# Nanobody variants against a DUF1330 domain-containing protein

The target was a DUF1330 domain-containing protein from Actinomycetota.

Target sequence: MAALFIAQVQVDDADAYGAYSAAAGASIGTHSARPKAITDDPVVVEGSWHGPRTIVLEFDDVDAAKAWYYSDEYQEAKKLRESGVVVNAVIVPCF

Starting nanobody: EVQLVESGGGLVQPGGSLRLSCAASGRTVGITIMAWYRQAPGKGRELVAGININGKINYADSVKGRFTISRDNAKNTLYLQMNSLRPEDTAVYYCAAKSNFFFIDSFDNPDEYNYWGQGTLVTVSS

Here is the predicted structure of the unmutated complex.
Amino acid sequence: MAALFIAQVQVDDADAYGAYSAAAGASIGTHSARPKAITDDPVVVEGSWHGPRTIVLEFDDVDAAKAWYYSDEYQEAKKLRESGVVVNAVIVPCF
Amino acid sequence: EVQLVESGGGLVQPGGSLRLSCAASGRTVGITIMAWYRQAPGKGRELVAGININGKINYADSVKGRFTISRDNAKNTLYLQMNSLRPEDTAVYYCAAKSNFFFIDSFDNPDEYNYWGQGTLVTVSS
């Protein structure tokens, strides 16, 4: 069953985010992620939306998404955004 | 794999116009930014204009008001309309594309672009 990685990203430090995003892009490697969406302008229909940058990646299943997220490569990239970038993220199983 | 092929370069007089095209083919899903770069003899590559997947555009100060970037998503083609050309616009123009899905707003670092065309020469001379 496919899974979605969904992230709400607030970028306060553009240089930190630039370094993170280059390393994060490289961390995908052979993990078979499929890009589904990226926008700074999601259509908010109720409540408040953190970000506003919204990123959606699709993986073959929850275990595949976890394998990427907890990989050494992605975890090293994540350190580059520990300051100046606020992220809320989930992995959502699909049918 | 993405292939980028530029066309439309040539010789033009100062004050003239040219329209560059860049056809993208292959696995183009996931391209988040496309851009035009140029390289004059003896100089590094510099950003001319970029457009992201959400339609946001960045122009180099030296071309603002004279050049217009656009993208036809149905044809996977990037365009650069160049008006009021000057001798200093003489360069090889390159099409570039980025498929990093964490980033949609950095245009001016050439090391971040995954794919490059072979270039098309624009010469502005009397």

All structures and binding outcomes here were predicted by a model, and none was measured experimentally.

K56->H in CDR2 and D105->M in CDR3 together ranked far worse than the starting design. Binder K56 had formed a salt bridge with target D40, while binder D105, though close to that same acid, had paired with target R53. The variant could not be placed reliably, so the loss of charge pairing is only a possible cause.

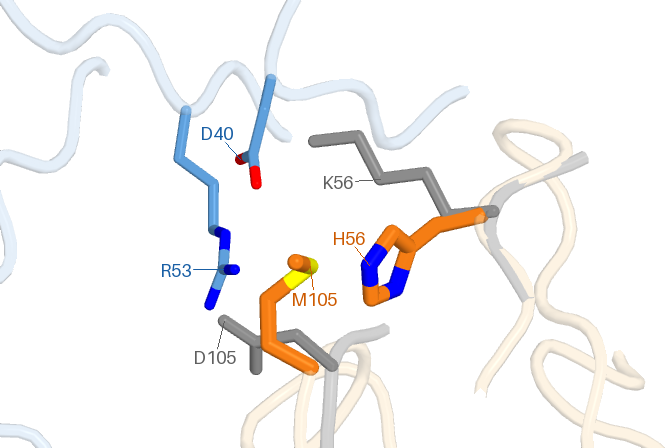
K56->H and D105->M laid onto the earlier pose near target D40 and R53, with old side chains gray, new ones orange and target residues blue. In every panel, a dashed line is a polar contact in that particular model; the text counts only contacts that most of the models share.

N54->Q in CDR2 with N100->V in CDR3 was predicted to destabilize the complex severely. The binder's asparagines had hydrogen-bonded to the target backbone, N54 at I38 and N100 at S21. Glutamine moves the amide farther out and valine removes it, but no dependable pose emerged to show which mattered.

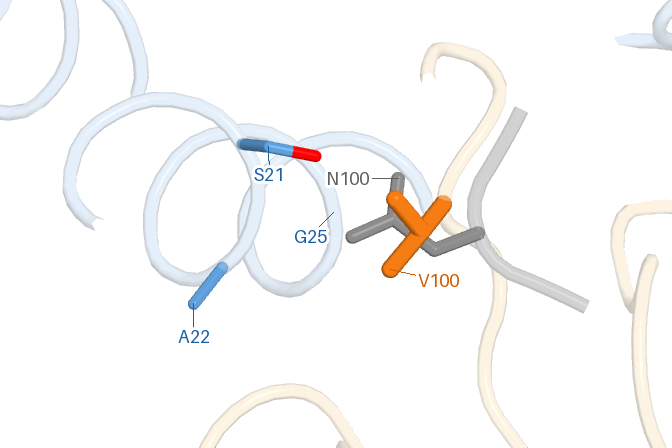
N100->V beside target S21, A22 and G25.

Combining F102->S and D105->W in CDR3 gave a much worse ranking. Binder F102 had lain against target S21, A24, G25, I28, I55, L57 and W68, a largely nonpolar pocket that a small, polar serine would probably leave unfilled. Tryptophan also removed the charge that had paired with target R53. The variant's binding mode was uncertain.

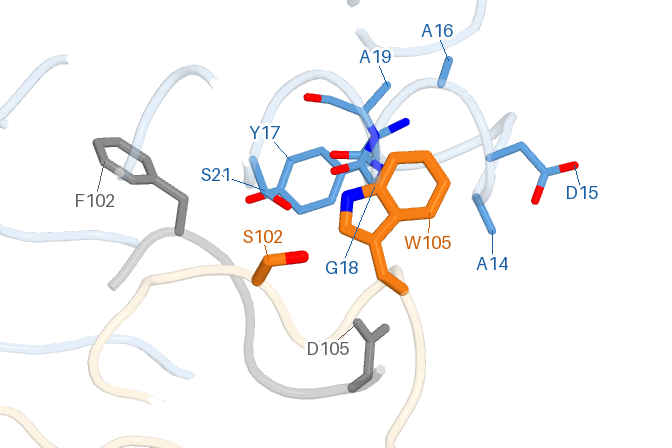
F102->S and D105->W laid onto the earlier pose, with target A14 through A19 and S21.

The CDR3 pair N100->G and F101->V also ranked far worse, leaving the start as the working design. Glycine removed the side chain at a position bonded to the backbone of target S21, and valine replaced a ring that had rested on target P35 and L57. Glycine may also have loosened the loop, though the new pose was too uncertain to interpret.

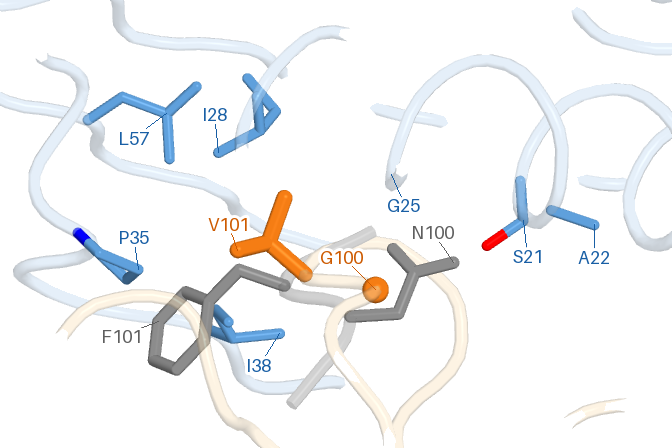
N100->G and F101->V near target S21, G25, P35 and L57.

V29->S in CDR1 with F101->P in CDR3 was predicted to stabilize the complex, and both entered the working design. Binder V29 had made no consistent contact, whereas serine grazed target R34 and P35. Proline kept the packing against target L57 but gave up P35, which binder T32 now met. Binder N100 gained contact with target G25, while packing on target T39 and G18 was lost. Proline may have held CDR3 in a favorable shape, but its effect was not separated from the serine's.

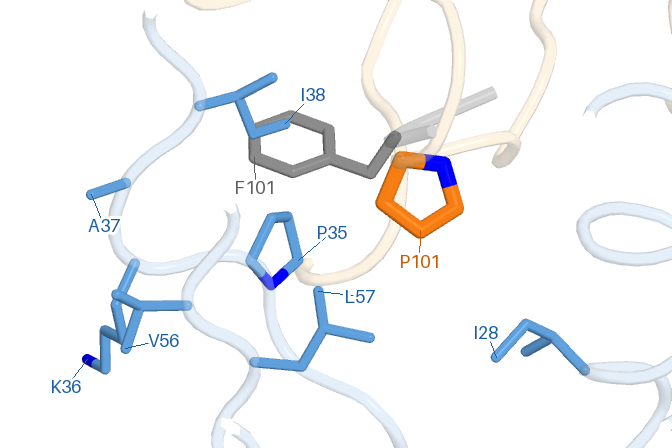
F101->P among target I28, P35, I38 and L57.

With N100->D and F103->G in CDR3, the variant ranked worse than the new working design. Aspartate stayed against target G25 but lost the hydrogen bond to the S21 backbone. Binder F103 had leaned on target Y17, whereas glycine only brushed S21. Elsewhere, binder F102 traded target G25 for Y20, and binder D105 gained a salt bridge with target R53, evidently without making up the loss.

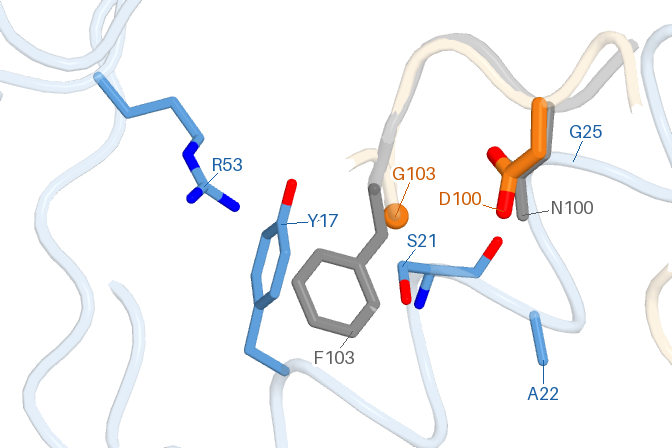
N100->D and F103->G with target Y17, S21, G25 and R53.

Pairing R27->K in CDR1 with N100->D was predicted to destabilize the complex greatly. Binder R27 had only skimmed target H31 and S32, while binder N100 had bonded to the backbone of target S21 and rested on G25. That made the aspartate the likelier cause, although there was no trustworthy pose to confirm it.

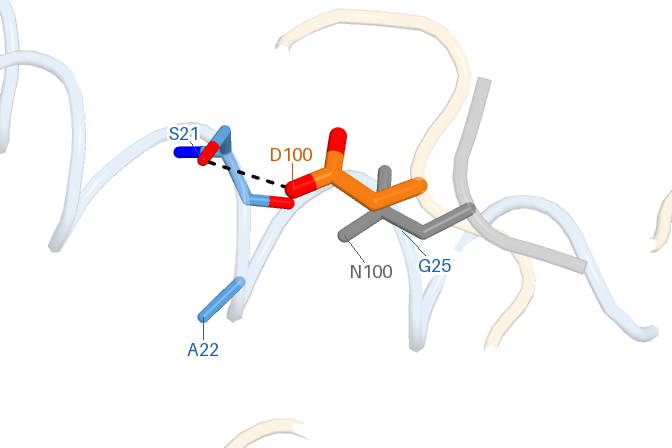
N100->D near target S21, A22 and G25.

G30->V in CDR1 and N54->V in CDR2 left the ranking about the same and were not kept. Binder V30 touched target A33 and P35 as lightly as glycine had. Binder V54 lost the hydrogen bond to the backbone of target I38 and retained only a faint contact. That bond therefore seemed dispensable, unless the two substitutions offset each other.

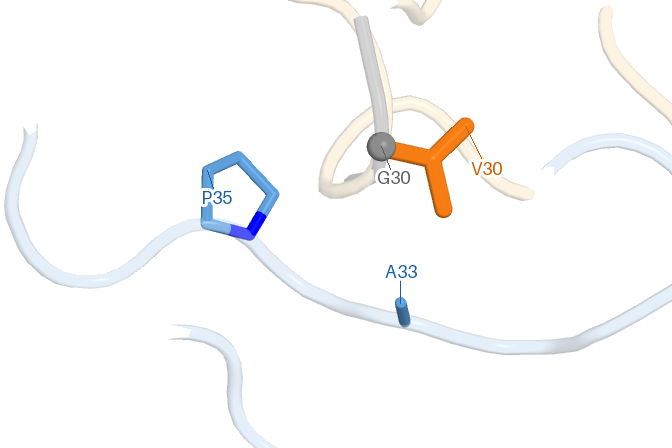
G30->V next to target A33 and P35.

A variant carrying P101->I and F102->N in CDR3 ranked far worse. Binder P101 had packed against target L57, and binder F102 had filled the pocket around target A24, I28, L57 and W68. No reliable pose was found. A polar amide would be expected to suit that pocket poorly, and losing proline may have relaxed the loop as well.

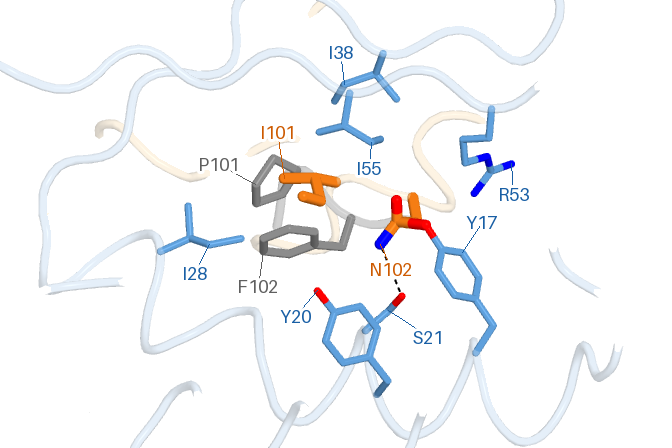
P101->I and F102->N with target Y17, S21, I28, I38 and I55.

On its own, N100->D was predicted to destabilize the complex strongly. Aspartate still hydrogen-bonded to target S21 and packed against it, but the bond to its backbone and the contact with target G25 were gone. Binder F102 picked up target I55. Asparagine can donate a hydrogen bond to a backbone carbonyl and a charged aspartate side chain cannot, which may explain why so similar a shape was a poor replacement.

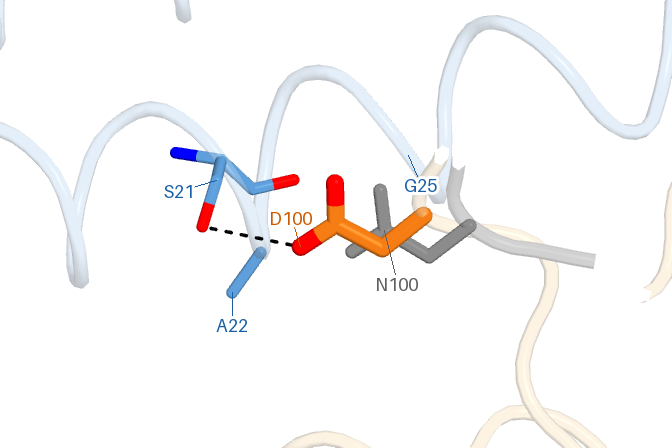
N100->D alone, facing target S21, A22 and G25.

The single substitution F102->V ranked far worse. Phenylalanine had reached from target S21, A24, G25 and I28 on the helix across to L57 and W68, and with valine the nanobody had no well-defined placement. Nonpolar character alone was apparently insufficient, probably because a short, branched side chain could not span the pocket.

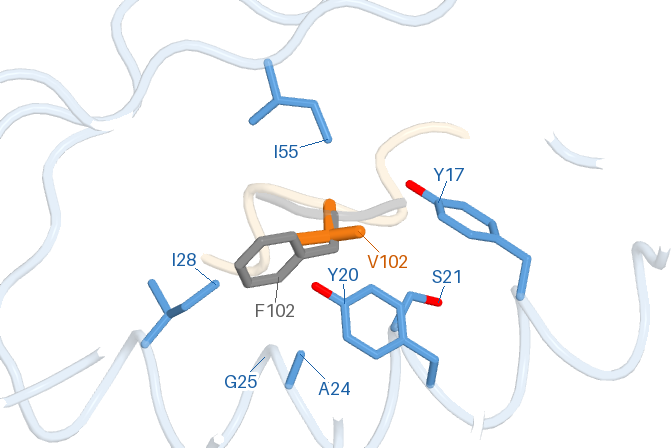
F102->V amid target Y17, Y20, S21, A24, G25, I28 and I55.

S29->W in CDR1 made little difference to the ranking, and serine was retained. Tryptophan lay against target S32 and R34, where serine had only grazed R34 and P35. The contacts did not explain why this extra packing brought no predicted benefit.

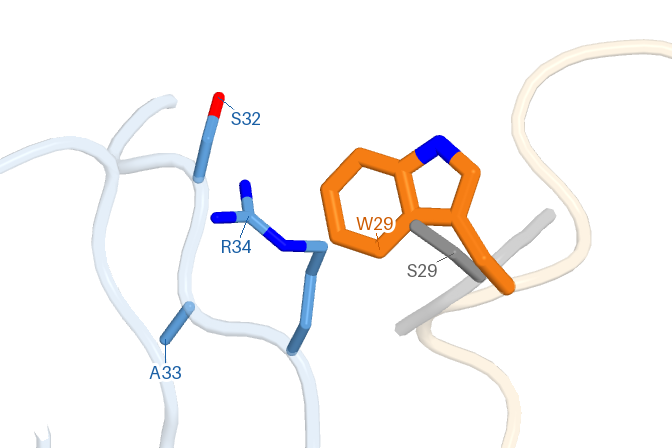
S29->W alongside target S32, A33 and R34.

G30->S in CDR1 with S99->L in CDR3 ranked better, and this variant became the working design. Serine turned a glancing contact with target A33 and P35 into a hydrogen bond to the A33 backbone. Leucine lightly touched target I28 and G29, where binder S99 had had no stable partner. Binder R27 also gained a hydrogen bond to the backbone of target G29. Firmer anchoring of CDR1 is a plausible reason, although neither substitution was tested alone.

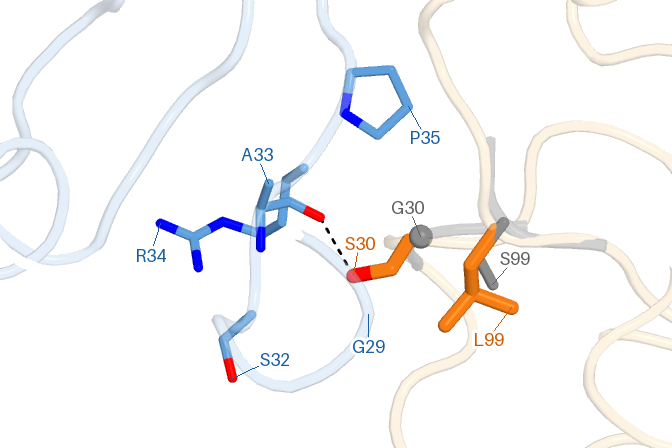
G30->S and S99->L near target G29, S32, A33, R34 and P35.

F103->N in CDR3 was predicted to stabilize the complex and was carried forward. In the working design, the phenylalanine had made only marginal contact with target S21, whereas asparagine hydrogen-bonded to it. Exchanging an underused ring for a polar partner probably accounted for the gain, which came even though binder D105 now sat near the like charge of target D40.

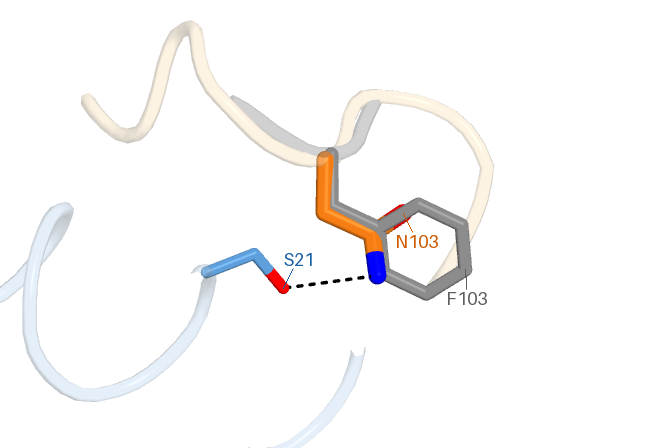
F103->N beside target S21.

The CDR3 substitutions F102->L and E112->D together ranked much worse. Leucine kept the backbone hydrogen bond to target Y17 and the packing on S21, A24 and I28, but met Y20 and I55 instead of L57 and W68. Binder D112 lost the glutamate's slight contact with target A22. Binder R27 and S30 also lost their bonds to the backbone of target H31 and A33, respectively. Incomplete filling of the pocket would fit the other variants at position 102, though the aspartate may have contributed.

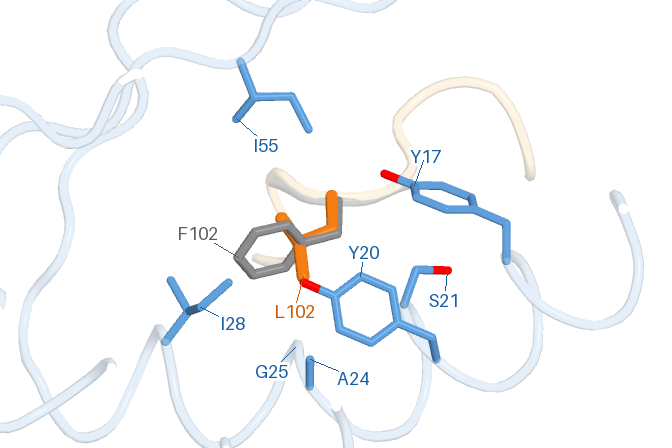
F102->L surrounded by target Y17, Y20, S21, A24, I28 and I55.

P101->Q with I104->V, both in CDR3, was predicted to destabilize the complex markedly. Proline had rested on target I28 and L57. Glutamine kept L57 and lost I28, adding contact with target A33 and P35 and a hydrogen bond to the A33 backbone. Valine met target I38 just as isoleucine had. These contacts did not account for so large a drop, which may have reflected the loss of proline's rigidity or the smaller side chain at 104.

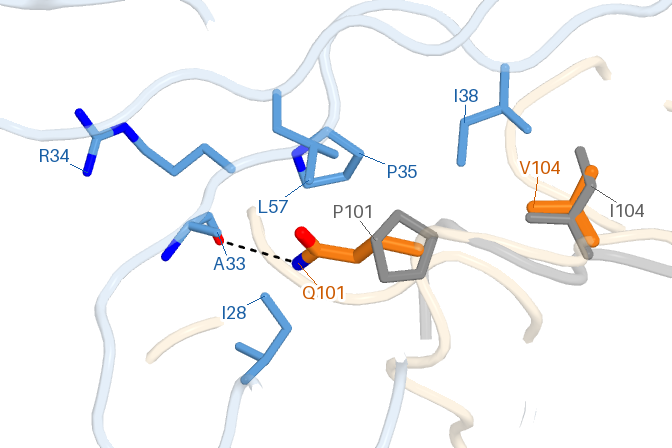
P101->Q and I104->V with target I28, A33, P35, I38 and L57.

The best design overall carried V29->S, G30->S, S99->L, F101->P and F103->N. It ranked far better than the start, and its interface was predicted with confidence.

Final nanobody: EVQLVESGGGLVQPGGSLRLSCAASGRTSSITIMAWYRQAPGKGRELVAGININGKINYADSVKGRFTISRDNAKNTLYLQMNSLRPEDTAVYYCAAKLNPFNIDSFDNPDEYNYWGQGTLVTVSS

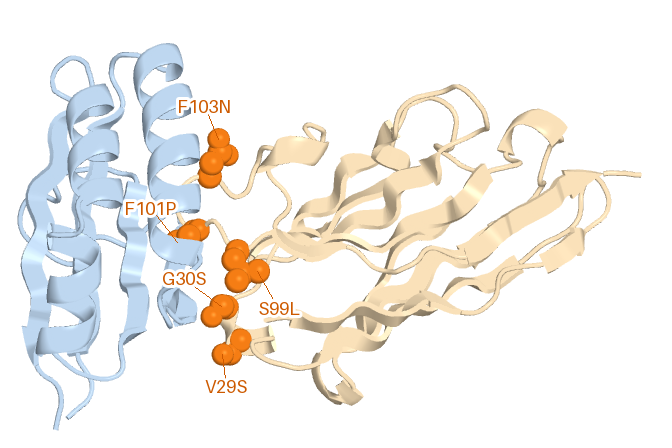
The final complex, with the target pale blue, the binder pale orange and side chains that differ from the start as orange spheres.

For this target, the predictions favored a binder centered on CDR3. The clearest preferences were for phenylalanine at 102, filling the pocket lined by target A24, I28, L57 and W68, and for a neutral asparagine at 100, bonded to the backbone of target S21. Asparagine at 103, also bonded to target S21, was preferred over an aromatic ring. Proline at 101 against target I28 and L57, leucine at 99 and isoleucine at 104 against target I38 were supported only by paired substitutions. The same was true in CDR1, where serine at 30 and arginine at 27 bonded to the target backbone between G29 and A33.

The predictions disfavored smaller or polar side chains at binder position 102 and an acid at 100. Variants that replaced binder P101, or removed the charges of K56 and D105 together, also ranked far worse. Extra bulk at binder position 29, or valines at 30 and 54, was tolerated but offered no predicted gain.